Mutating a minibinder against a DUF4147 domain-containing protein

The target is a DUF4147 domain-containing protein from Planctomycetota, and the sequence used here may be a single domain of it. Its binding site combines hydrophobic strands with flanking helices and loops, some rich in glycine and others carrying charges.

Target sequence: MNPVQTHAREIFYAGLRAVETDVCMRRHICLAGGFLKMGKMVYYLNTYKDIYVVGFGKVSGFMAVTLEELLGERIKAGIVNVRYGYDAPCRIVKINMAGHPIPDESGIKGTIEIIHLLRDARESDPVICLISGGGSALFELPYGSMFRR

Starting binder, 74 residues: MSEKEENRIAAEGFHKVLRRLRKEDGKNPKTIIILEYYEEEEGDGETKQPMFIIEISPDSSVEELEKKIKEEEE

Predicted starting complex, target first:
Amino acid sequence: MNPVQTHAREIFYAGLRAVETDVCMRRHICLAGGFLKMGKMVYYLNTYKDIYVVGFGKVSGFMAVTLEELLGERIKAGIVNVRYGYDAPCRIVKINMAGHPIPDESGIKGTIEIIHLLRDARESDPVICLISGGGSALFELPYGSMFRR
Amino acid sequence: MSEKEENRIAAEGFHKVLRRLRKEDGKNPKTIIILEYYEEEEGDGETKQPMFIIEISPDSSVEELEKKIKEEEE
């Protein structure tokens, strides 16, 4: 199989994962009348000013797309580390592509940005953390080589 | 290692960071909602994609996190 055919297959399967991710997210999450249902929990969004989104994992970007469609401008900011090739069309949440299964400098940079975002968020601001496959390799602490090995 | 196990290690690592930031800064968000998405293969080889959703706090202990996870899996 030539490189063009290989890339076409990768694009096709990424599209299937995006649809599967969206379907699964919407099975467990909905927004009606200002009430956000997340699994068994219900949140009245008018009690919050800002919502922040963080995440790490192969399809966490696709999860973020669904959240943006549901929550819109209620999301103040966000950043998600995903595997190379798993970019997602978010408007608010930053999608940071990074190395998997072996962590790289892009993943470390994205993790630092996640930590900065957590420091910027106020105590009353809810944070939604989106974890998917390979998330441990996509969330490396700034403590660096000691936690890597 | 399964995706479920990898996600749990990642969630535990994230919780550890939250507790550290709370200790250092004292004002970090107290409402954290974790959504874990993973593939789990059924006995017939069919892949399922369950989602695990839990609310945590940087003020919670590791033991409290483990208890909430067990309760949600029931």
């Amino acid at each position: 199989m030539n490189p063009v055919q290989t890339h076409a297959r990768e694009i096709f399967y990424a599209g299937l994962r995006a649809v599967e991710t969206d379907v699964c997210m919407r099975r467990h999450i909905c927004l009606a009348g200002g009430f956000l249902k997340m699994g068994k929990m219900v949140y009245y969004l008018n009690t919050y000013k800002d919502i922040y989104v963080v995440g790490f994992g192969k399809v966490s970007g696709f999860m973020a797309v669904t959240l943006e469609e549901l929550l819109g401008e209620r999301i103040k900011a966000g950043i998600v580390n995903v595997r190379y090739g798993y970019d997602a069309p978010c408007r608010i949440v930053k999608i940071n592509m990074a190395g998997h299964p072996i962590p790289d400098e892009s993943g470390i940079k994205g993790t630092i940005e996640i930590i900065h975002l957590l420091r910027d968020a106020r105590e009353s601001d809810p944070v939604i953390c989106l974890i998917s496959g390979g998330g441990s390799a996509l969330f490396e602490l700034p403590y660096g080589s000691m936690f890597r090995r | 290692m399964s995706e479920k196990e990898e996600n749990r290690i990642a969630a535990e690592g994230f919780h550890k960071v939250l507790r550290r930031l709370r200790k250092e800064d004292g004002k970090n968000p107290k409402t954290i909602i974790i959504l874990e998405y993973y593939e789990e293969e059924e006995g017939d080889g069919e892949t399922k994609q369950p989602m695990f959703i839990i609310e945590i706090s940087p003020d919670s202990s590791v033991e409290e996190l483990e208890k909430k996870i067990k309760e949600e899996e029931e």

The binder lays its first helix against the target's Phe56, Leu118 and Phe139. Its first strand pairs through backbone hydrogen bonds with target Val127, Cys129 and Ile131, and its second strand covers target Met25, Met38 and Met41. All structures here are predicted, and each outcome is calculated from them rather than measured. Every step mutates the reference, meaning the best binder so far.

What happens on changing leucine 21 to isoleucine, where the binder's first helix rests against target Ile115, Leu118 and Arg119?

Prediction: The design ranks about the same, and the reference stays. Isoleucine keeps target Leu118 and Arg119 but loses Ile115, while binder Arg20 gains a hydrogen bond to the backbone of target Phe147. Either hydrophobic shape seems adequate here.

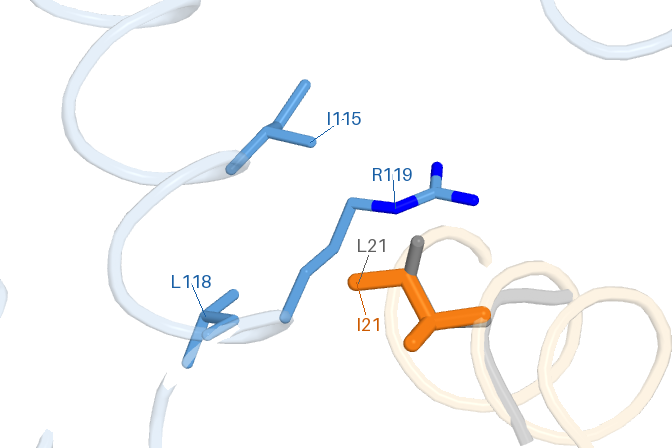
Leucine 21 to isoleucine, with the old side chain gray, the new one orange, and target Ile115, Leu118 and Arg119 blue. In every panel, a dashed line is a polar contact in that particular model; the description keeps to bonds found in a majority of the models.

How does the binder fare with asparagine 7 to glutamate plus glutamate 55 to serine? Asn7, in the first helix, touches target Ile131 and Ser132. Glu55, in the second strand, meets target Met41 and hydrogen-bonds to Tyr43.

Prediction: The modelled interface deteriorates, so neither mutation is kept. Glu7 adds a hydrogen bond to the backbone of target Gly133, but the short Ser55 makes no lasting contact. Either change could be responsible.

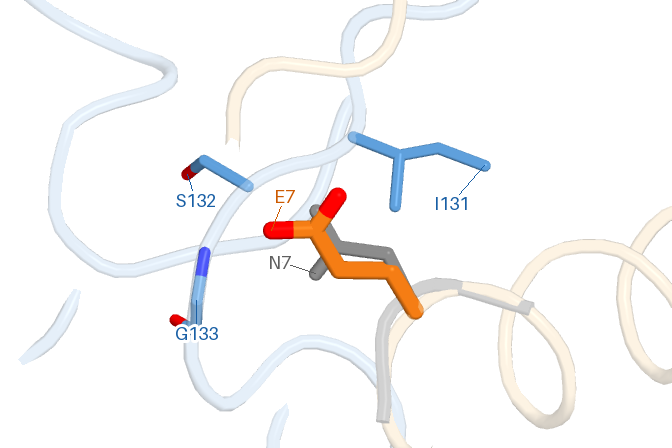
Asparagine 7 to glutamate, beside target Ile131, Ser132 and Gly133.

What about phenylalanine 14 to methionine? This ring projects from the first helix among target Val54, Phe56, Leu118, Cys129 and Phe139.

Prediction: Computed binding is essentially unchanged, and Phe14 stays. The binder shifts, with methionine reaching only Leu118 and Cys129 of that pocket. New contacts elsewhere, including binder Ala10 with target Ile131, may compensate.

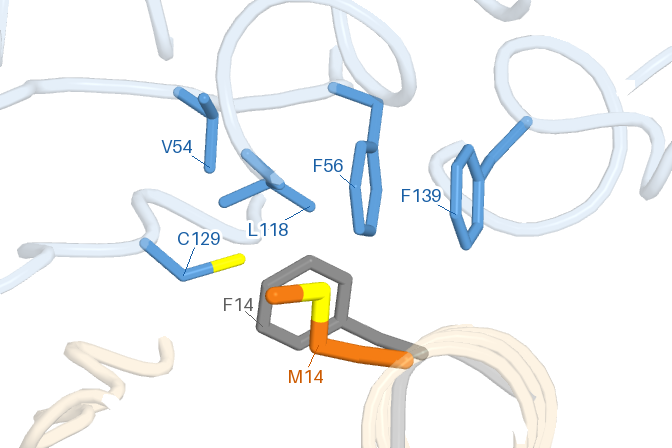
Phenylalanine 14 to methionine, among target Val54, Phe56, Leu118, Cys129 and Phe139.

What follows from isoleucine 32 to methionine, at a first-strand position that leans on target Val127?

Prediction: The modelled interface improves, and this design becomes the reference. Met32 contacts target Met38, Tyr43 and Ile128 and forms backbone hydrogen bonds with Val127 and Cys129. Much of that role previously belonged to binder Ile33, so the strand appears to slide by one residue. The gain may reflect this rearrangement as well as methionine's flexible reach.

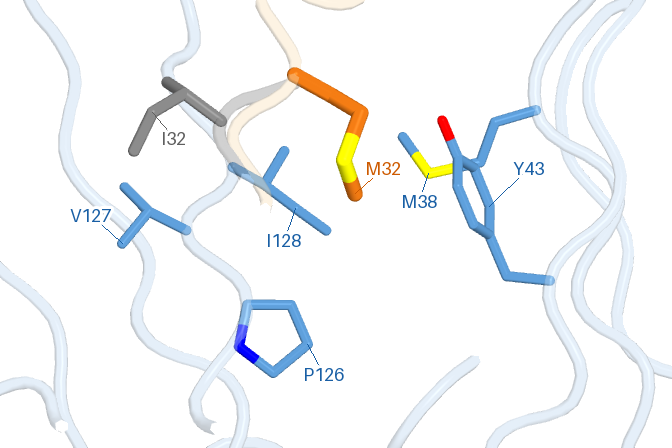
Isoleucine 32 to methionine, with target Met38, Tyr43, Val127 and Ile128.

With Met32 in place, what does phenylalanine 14 to methionine do? The ring still occupies the same hydrophobic pocket.

Prediction: Computed binding goes down, so Phe14 is retained. The binder moves, and Met14 holds target Phe56, Cys129 and Phe139 but misses Val54 and Leu118. Methionine fills the pocket less fully in both backgrounds, and whether that matters seems to depend on how the rest of the binder settles.

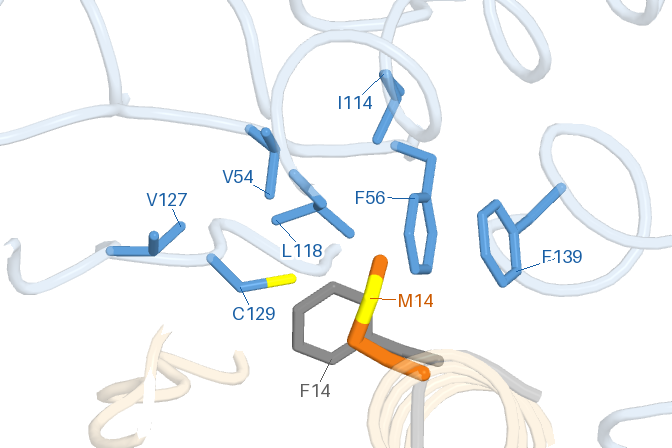
Phenylalanine 14 to methionine, with target Val54, Phe56, Leu118, Cys129 and Phe139 around it.

Does it matter if the next step changes glutamate 55 to glutamine? In this reference, Glu55 only grazes target Met41 and Tyr43.

Prediction: The mutation is disfavored by the calculation and dropped. Gln55 lies against target Met41 and hydrogen-bonds to Tyr43, so local contacts do not explain the result. The loss of a distant salt bridge, from binder Glu24 to target Arg119, may contribute.

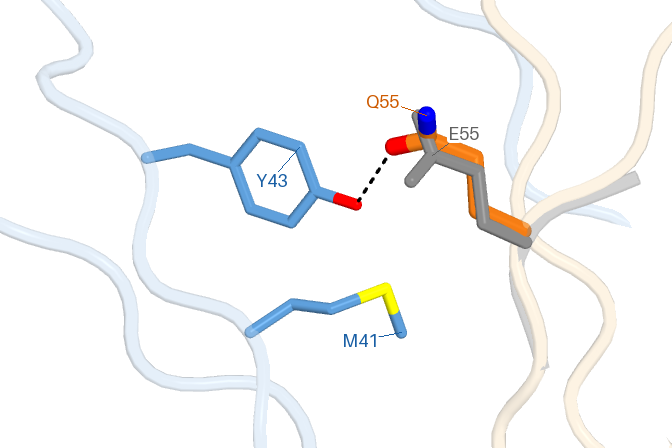
Glutamate 55 to glutamine, next to target Met41 and Tyr43.

What comes of pairing asparagine 7 to histidine with isoleucine 53 to serine? Asn7 now touches target Ile131, while Ile53, in the second strand, sits against target Ile29, Met38 and Met41.

Prediction: The pair ranks far worse and is discarded. His7 touches target Ile131 and Ser132, Ser53 loses hold of the target, and the binder shifts. Removing a hydrophobic side chain from a greasy patch is a plausible cause, though histidine's share is unknown.

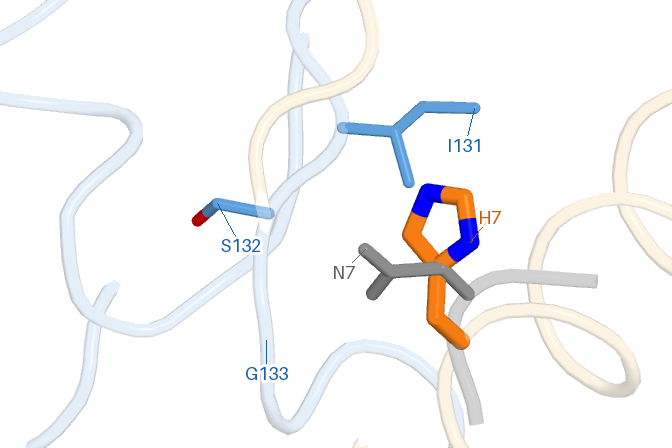
Asparagine 7 to histidine, near target Ile131, Ser132 and Gly133.

How about methionine 51 to leucine together with glutamate 55 to glutamine? On the second strand, Met51 contacts target Cys24, Met25 and His28, with a backbone hydrogen bond to His28, and Glu55 skims target Met41 and Tyr43.

Prediction: The predicted affinity falls sharply, and the reference stands. Leu51 loses target Cys24 and the hydrogen bond, while Gln55 engages target Met41 and Tyr43. Gln55 is already unfavorable alone, so the drop cannot be assigned simply to leucine.

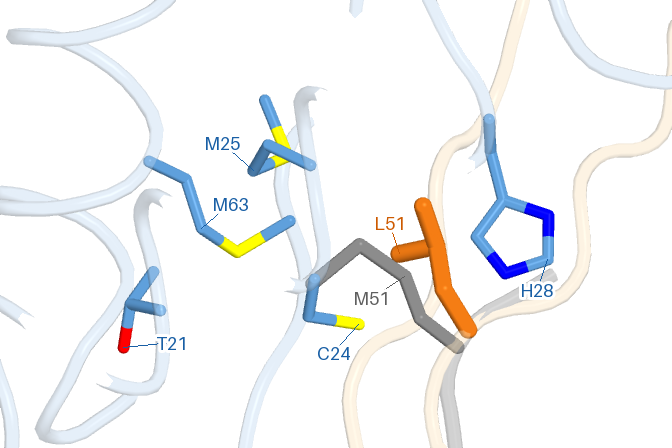
Methionine 51 to leucine, with target Cys24, Met25 and His28.

What is the effect of asparagine 7 to aspartate, which puts a charge on the side chain touching target Ile131?

Prediction: The design ranks worse and is set aside. Asp7 keeps that contact, adds target Ser132 and hydrogen-bonds to the backbone of Gly133. Stripping water from a carboxylate beside a hydrophobic residue may cost more than the new bond returns.

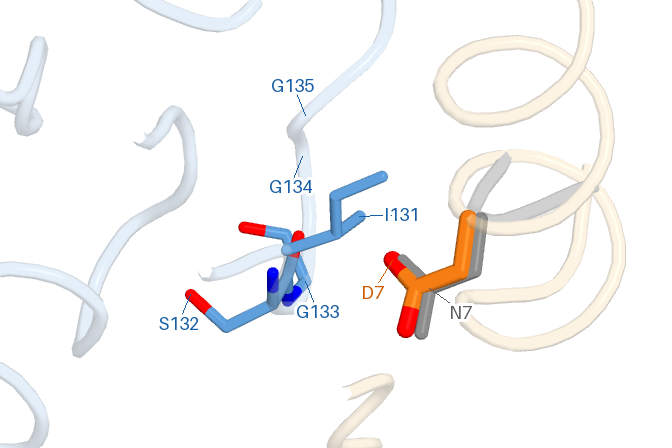
Asparagine 7 to aspartate, along the target segment from Ile131 to Gly135.

What if a step combines isoleucine 34 to methionine and isoleucine 54 to glutamine? In the first strand, Ile34 meets target Met25, Met38, Met63, Ile128 and Leu130 and pairs with the backbone of Cys129 and Ile131. In the second, Ile54 brushes target Met41.

Prediction: The modelled interface deteriorates greatly, and both are rejected. Met34 touches only target Ile131 and loses its backbone pairing, while Gln54 remains peripheral. Disturbed strand packing is the likelier cause, although neither mutation is tested alone.

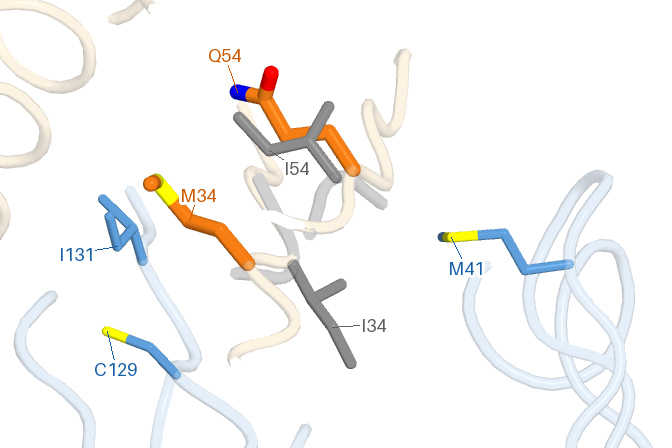
Isoleucine 34 to methionine and isoleucine 54 to glutamine, with the old binder overlaid on the new pose near target Met41, Cys129 and Ile131.

Where do methionine 32 to isoleucine and glutamine 49 to asparagine lead? Met32 lies against target Met38, Tyr43 and Ile128. Gln49, in the second strand, touches target Glu20 and Cys24 and hydrogen-bonds to Thr21.

Prediction: Computed binding goes down, leaving the reference as it is. The binder shifts, and both new side chains make only faint contact. This agrees with the earlier benefit of Met32, but shortening residue 49 may also matter.

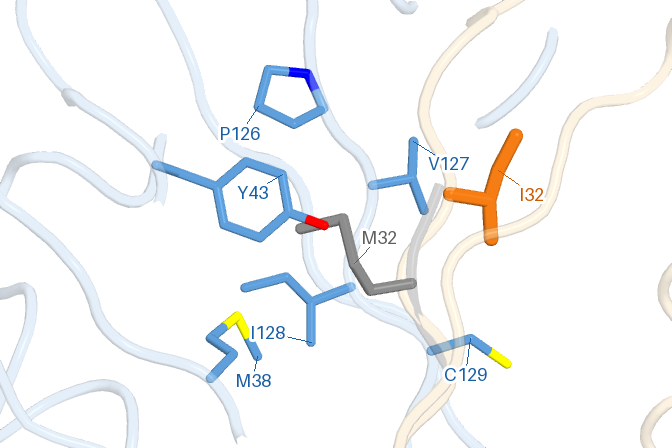
Methionine 32 to isoleucine, with target Met38, Tyr43, Val127, Ile128 and Cys129.

How does isoleucine 53 to valine play out against target Ile29, Met38 and Met41, the patch that Ile53 covers?

Prediction: The predicted affinity holds about level, and Ile53 stays. Valine keeps target Met38 and Met41 and trades Ile29 for Gly39. A slightly smaller side chain apparently serves while it remains hydrophobic.

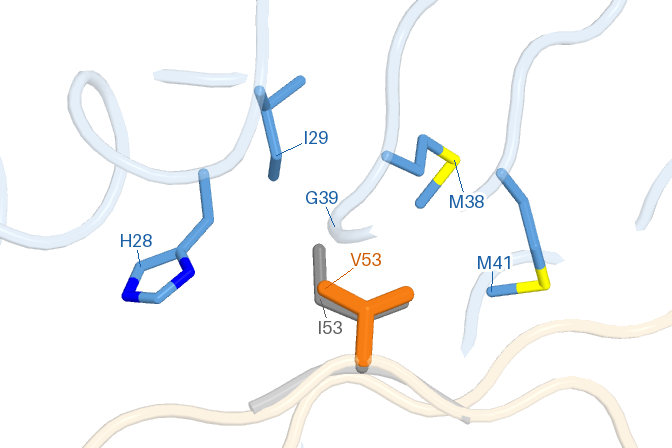
Isoleucine 53 to valine, beside target Ile29, Met38, Gly39 and Met41.

What does aspartate 25 to isoleucine do at the end of the first helix, where Asp25 lightly contacts target Arg119?

Prediction: It is strongly disfavored by the calculation and is not kept. Ile25 scarcely reaches target Leu118, and binder Asn28 and Pro29 lose their contacts with target Glu123. A branched hydrophobic residue may unsettle the turn out of the helix, besides removing a charge that complements the arginine.

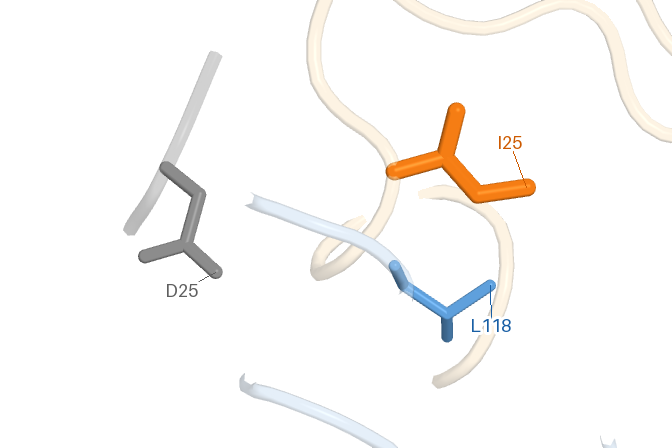
Aspartate 25 to isoleucine near target Leu118, with the old binder overlaid on the new pose.

What results from alanine 11 to tyrosine with isoleucine 33 to tryptophan? Ala11, in the first helix, just reaches target Ile131, and Ile33, in the first strand, rests on it.

Prediction: Computed binding goes down steeply, and neither is carried forward. Tyr11 gains nothing. Trp33 contacts target Met38, Tyr43, Tyr48, Pro126 and Ile128 and pairs with Val127 and Cys129, the backbone partners of binder Met32 in the reference. The added bulk may force a poorer overall fit despite tryptophan's broad contact.

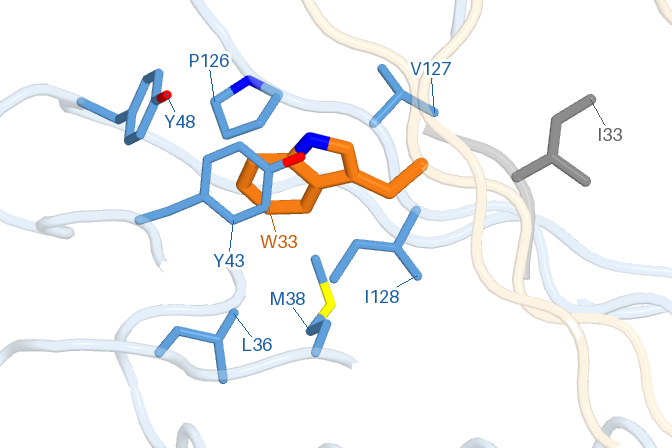
Isoleucine 33 to tryptophan among target Met38, Tyr43, Tyr48, Pro126 and Ile128, with the old binder overlaid on the new pose.

How do glutamate 6 to threonine and glutamate 72 to arginine compare with the reference? Glu6, in the first helix, hydrogen-bonds to the backbone of target Gly134, and Glu72, in the second helix, grazes target Lys40.

Prediction: The pair ranks worse, so both glutamates remain. Thr6 loses the hydrogen bond, and Arg72 has no persistent partner. Threonine's short reach or a positive charge near the lysine could account for this.

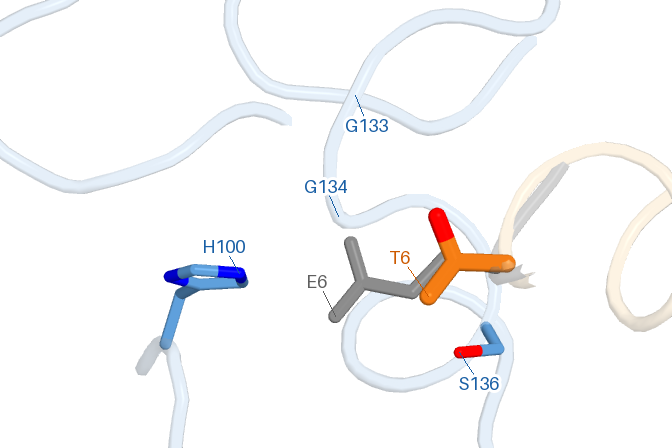
Glutamate 6 to threonine, near target Gly133, Gly134 and Ser136.

What happens with asparagine 7 to valine plus proline 50 to arginine? Asn7 touches target Ile131, while Pro50, in the second strand, makes no consistent target contact.

Prediction: The predicted affinity rises, and both mutations enter the reference. Val7 contacts target Ile131 and Ser132, and Arg50 only brushes target Cys24. The binder shifts, bringing its Leu18 onto target Leu118 and its Arg22 into a salt bridge with target Glu123. Valine may suit its hydrophobic neighbor, and removing proline may relax the strand, but their effects cannot be separated.

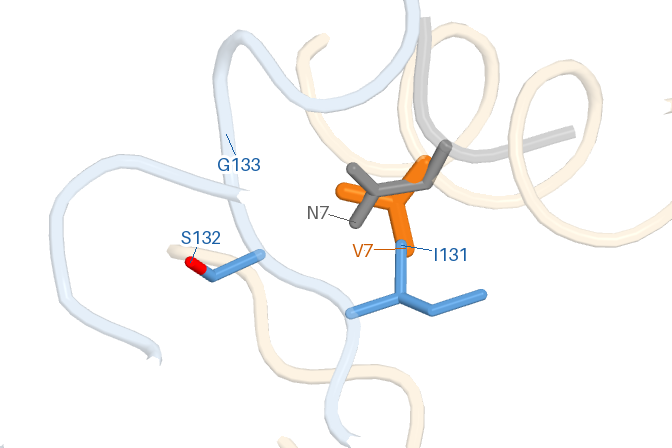
Asparagine 7 to valine, beside target Ile131, Ser132 and Gly133.

What about leucine 21 to isoleucine combined with methionine 51 to leucine? Leu21 now meets target Ile115, Leu118, Arg119 and Phe147, and Met51 meets target Cys24, Met25 and His28.

Prediction: The ranking hardly moves, and the reference is retained. Ile21 gives up target Phe147 and Leu51 gives up target Cys24, but their remaining packing seems sufficient in this background.

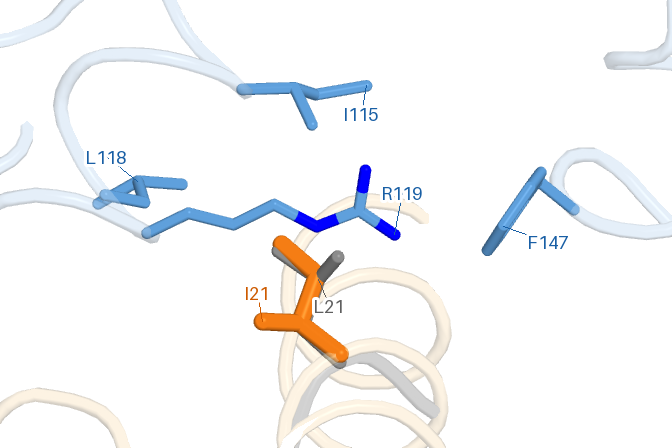
Leucine 21 to isoleucine, with target Ile115, Leu118, Arg119 and Phe147.

The best design overall carries asparagine 7 to valine, isoleucine 32 to methionine and proline 50 to arginine. It ranks far better than the start, and its interface is predicted with confidence.

Final binder: MSEKEEVRIAAEGFHKVLRRLRKEDGKNPKTMIILEYYEEEEGDGETKQRMFIIEISPDSSVEELEKKIKEEEE

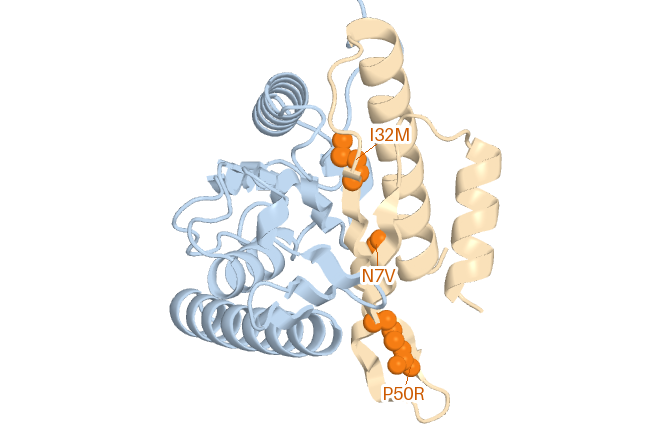
The final complex, with the target pale blue, the binder pale orange and the side chains that differ from the start as orange spheres.

The predictions favor a hydrophobic binder strand paired with the backbone of target Val127, Cys129 and Ile131. In the final model, binder Thr31, Ile33, Leu35 and Tyr37 supply that pairing, as at the start, and Met32 touches only target Val127. Methionine is favored at position 32, but the strand's exact alignment varies between models.

Around this strand, the calculation favors hydrophobic side chains at binder positions 14, 21, 51 and 53. Phenylalanine is the safer choice at 14, while the others can accept similar nonpolar residues in some backgrounds. Val7 and Arg50 are favored as a pair. At the rim, the preferred model has binder Glu6 bonding to target Gly134, and binder Arg22, Asp25 and Glu72 facing opposite charges on target Glu123, Arg119 and Lys40.

The predictions argue against aspartate at binder position 7, isoleucine at 25 and glutamine at 55. Less certainly, because these changes come paired with others, they also discourage serine at 53, methionine at 34 and bulky aromatics at 11 and 33.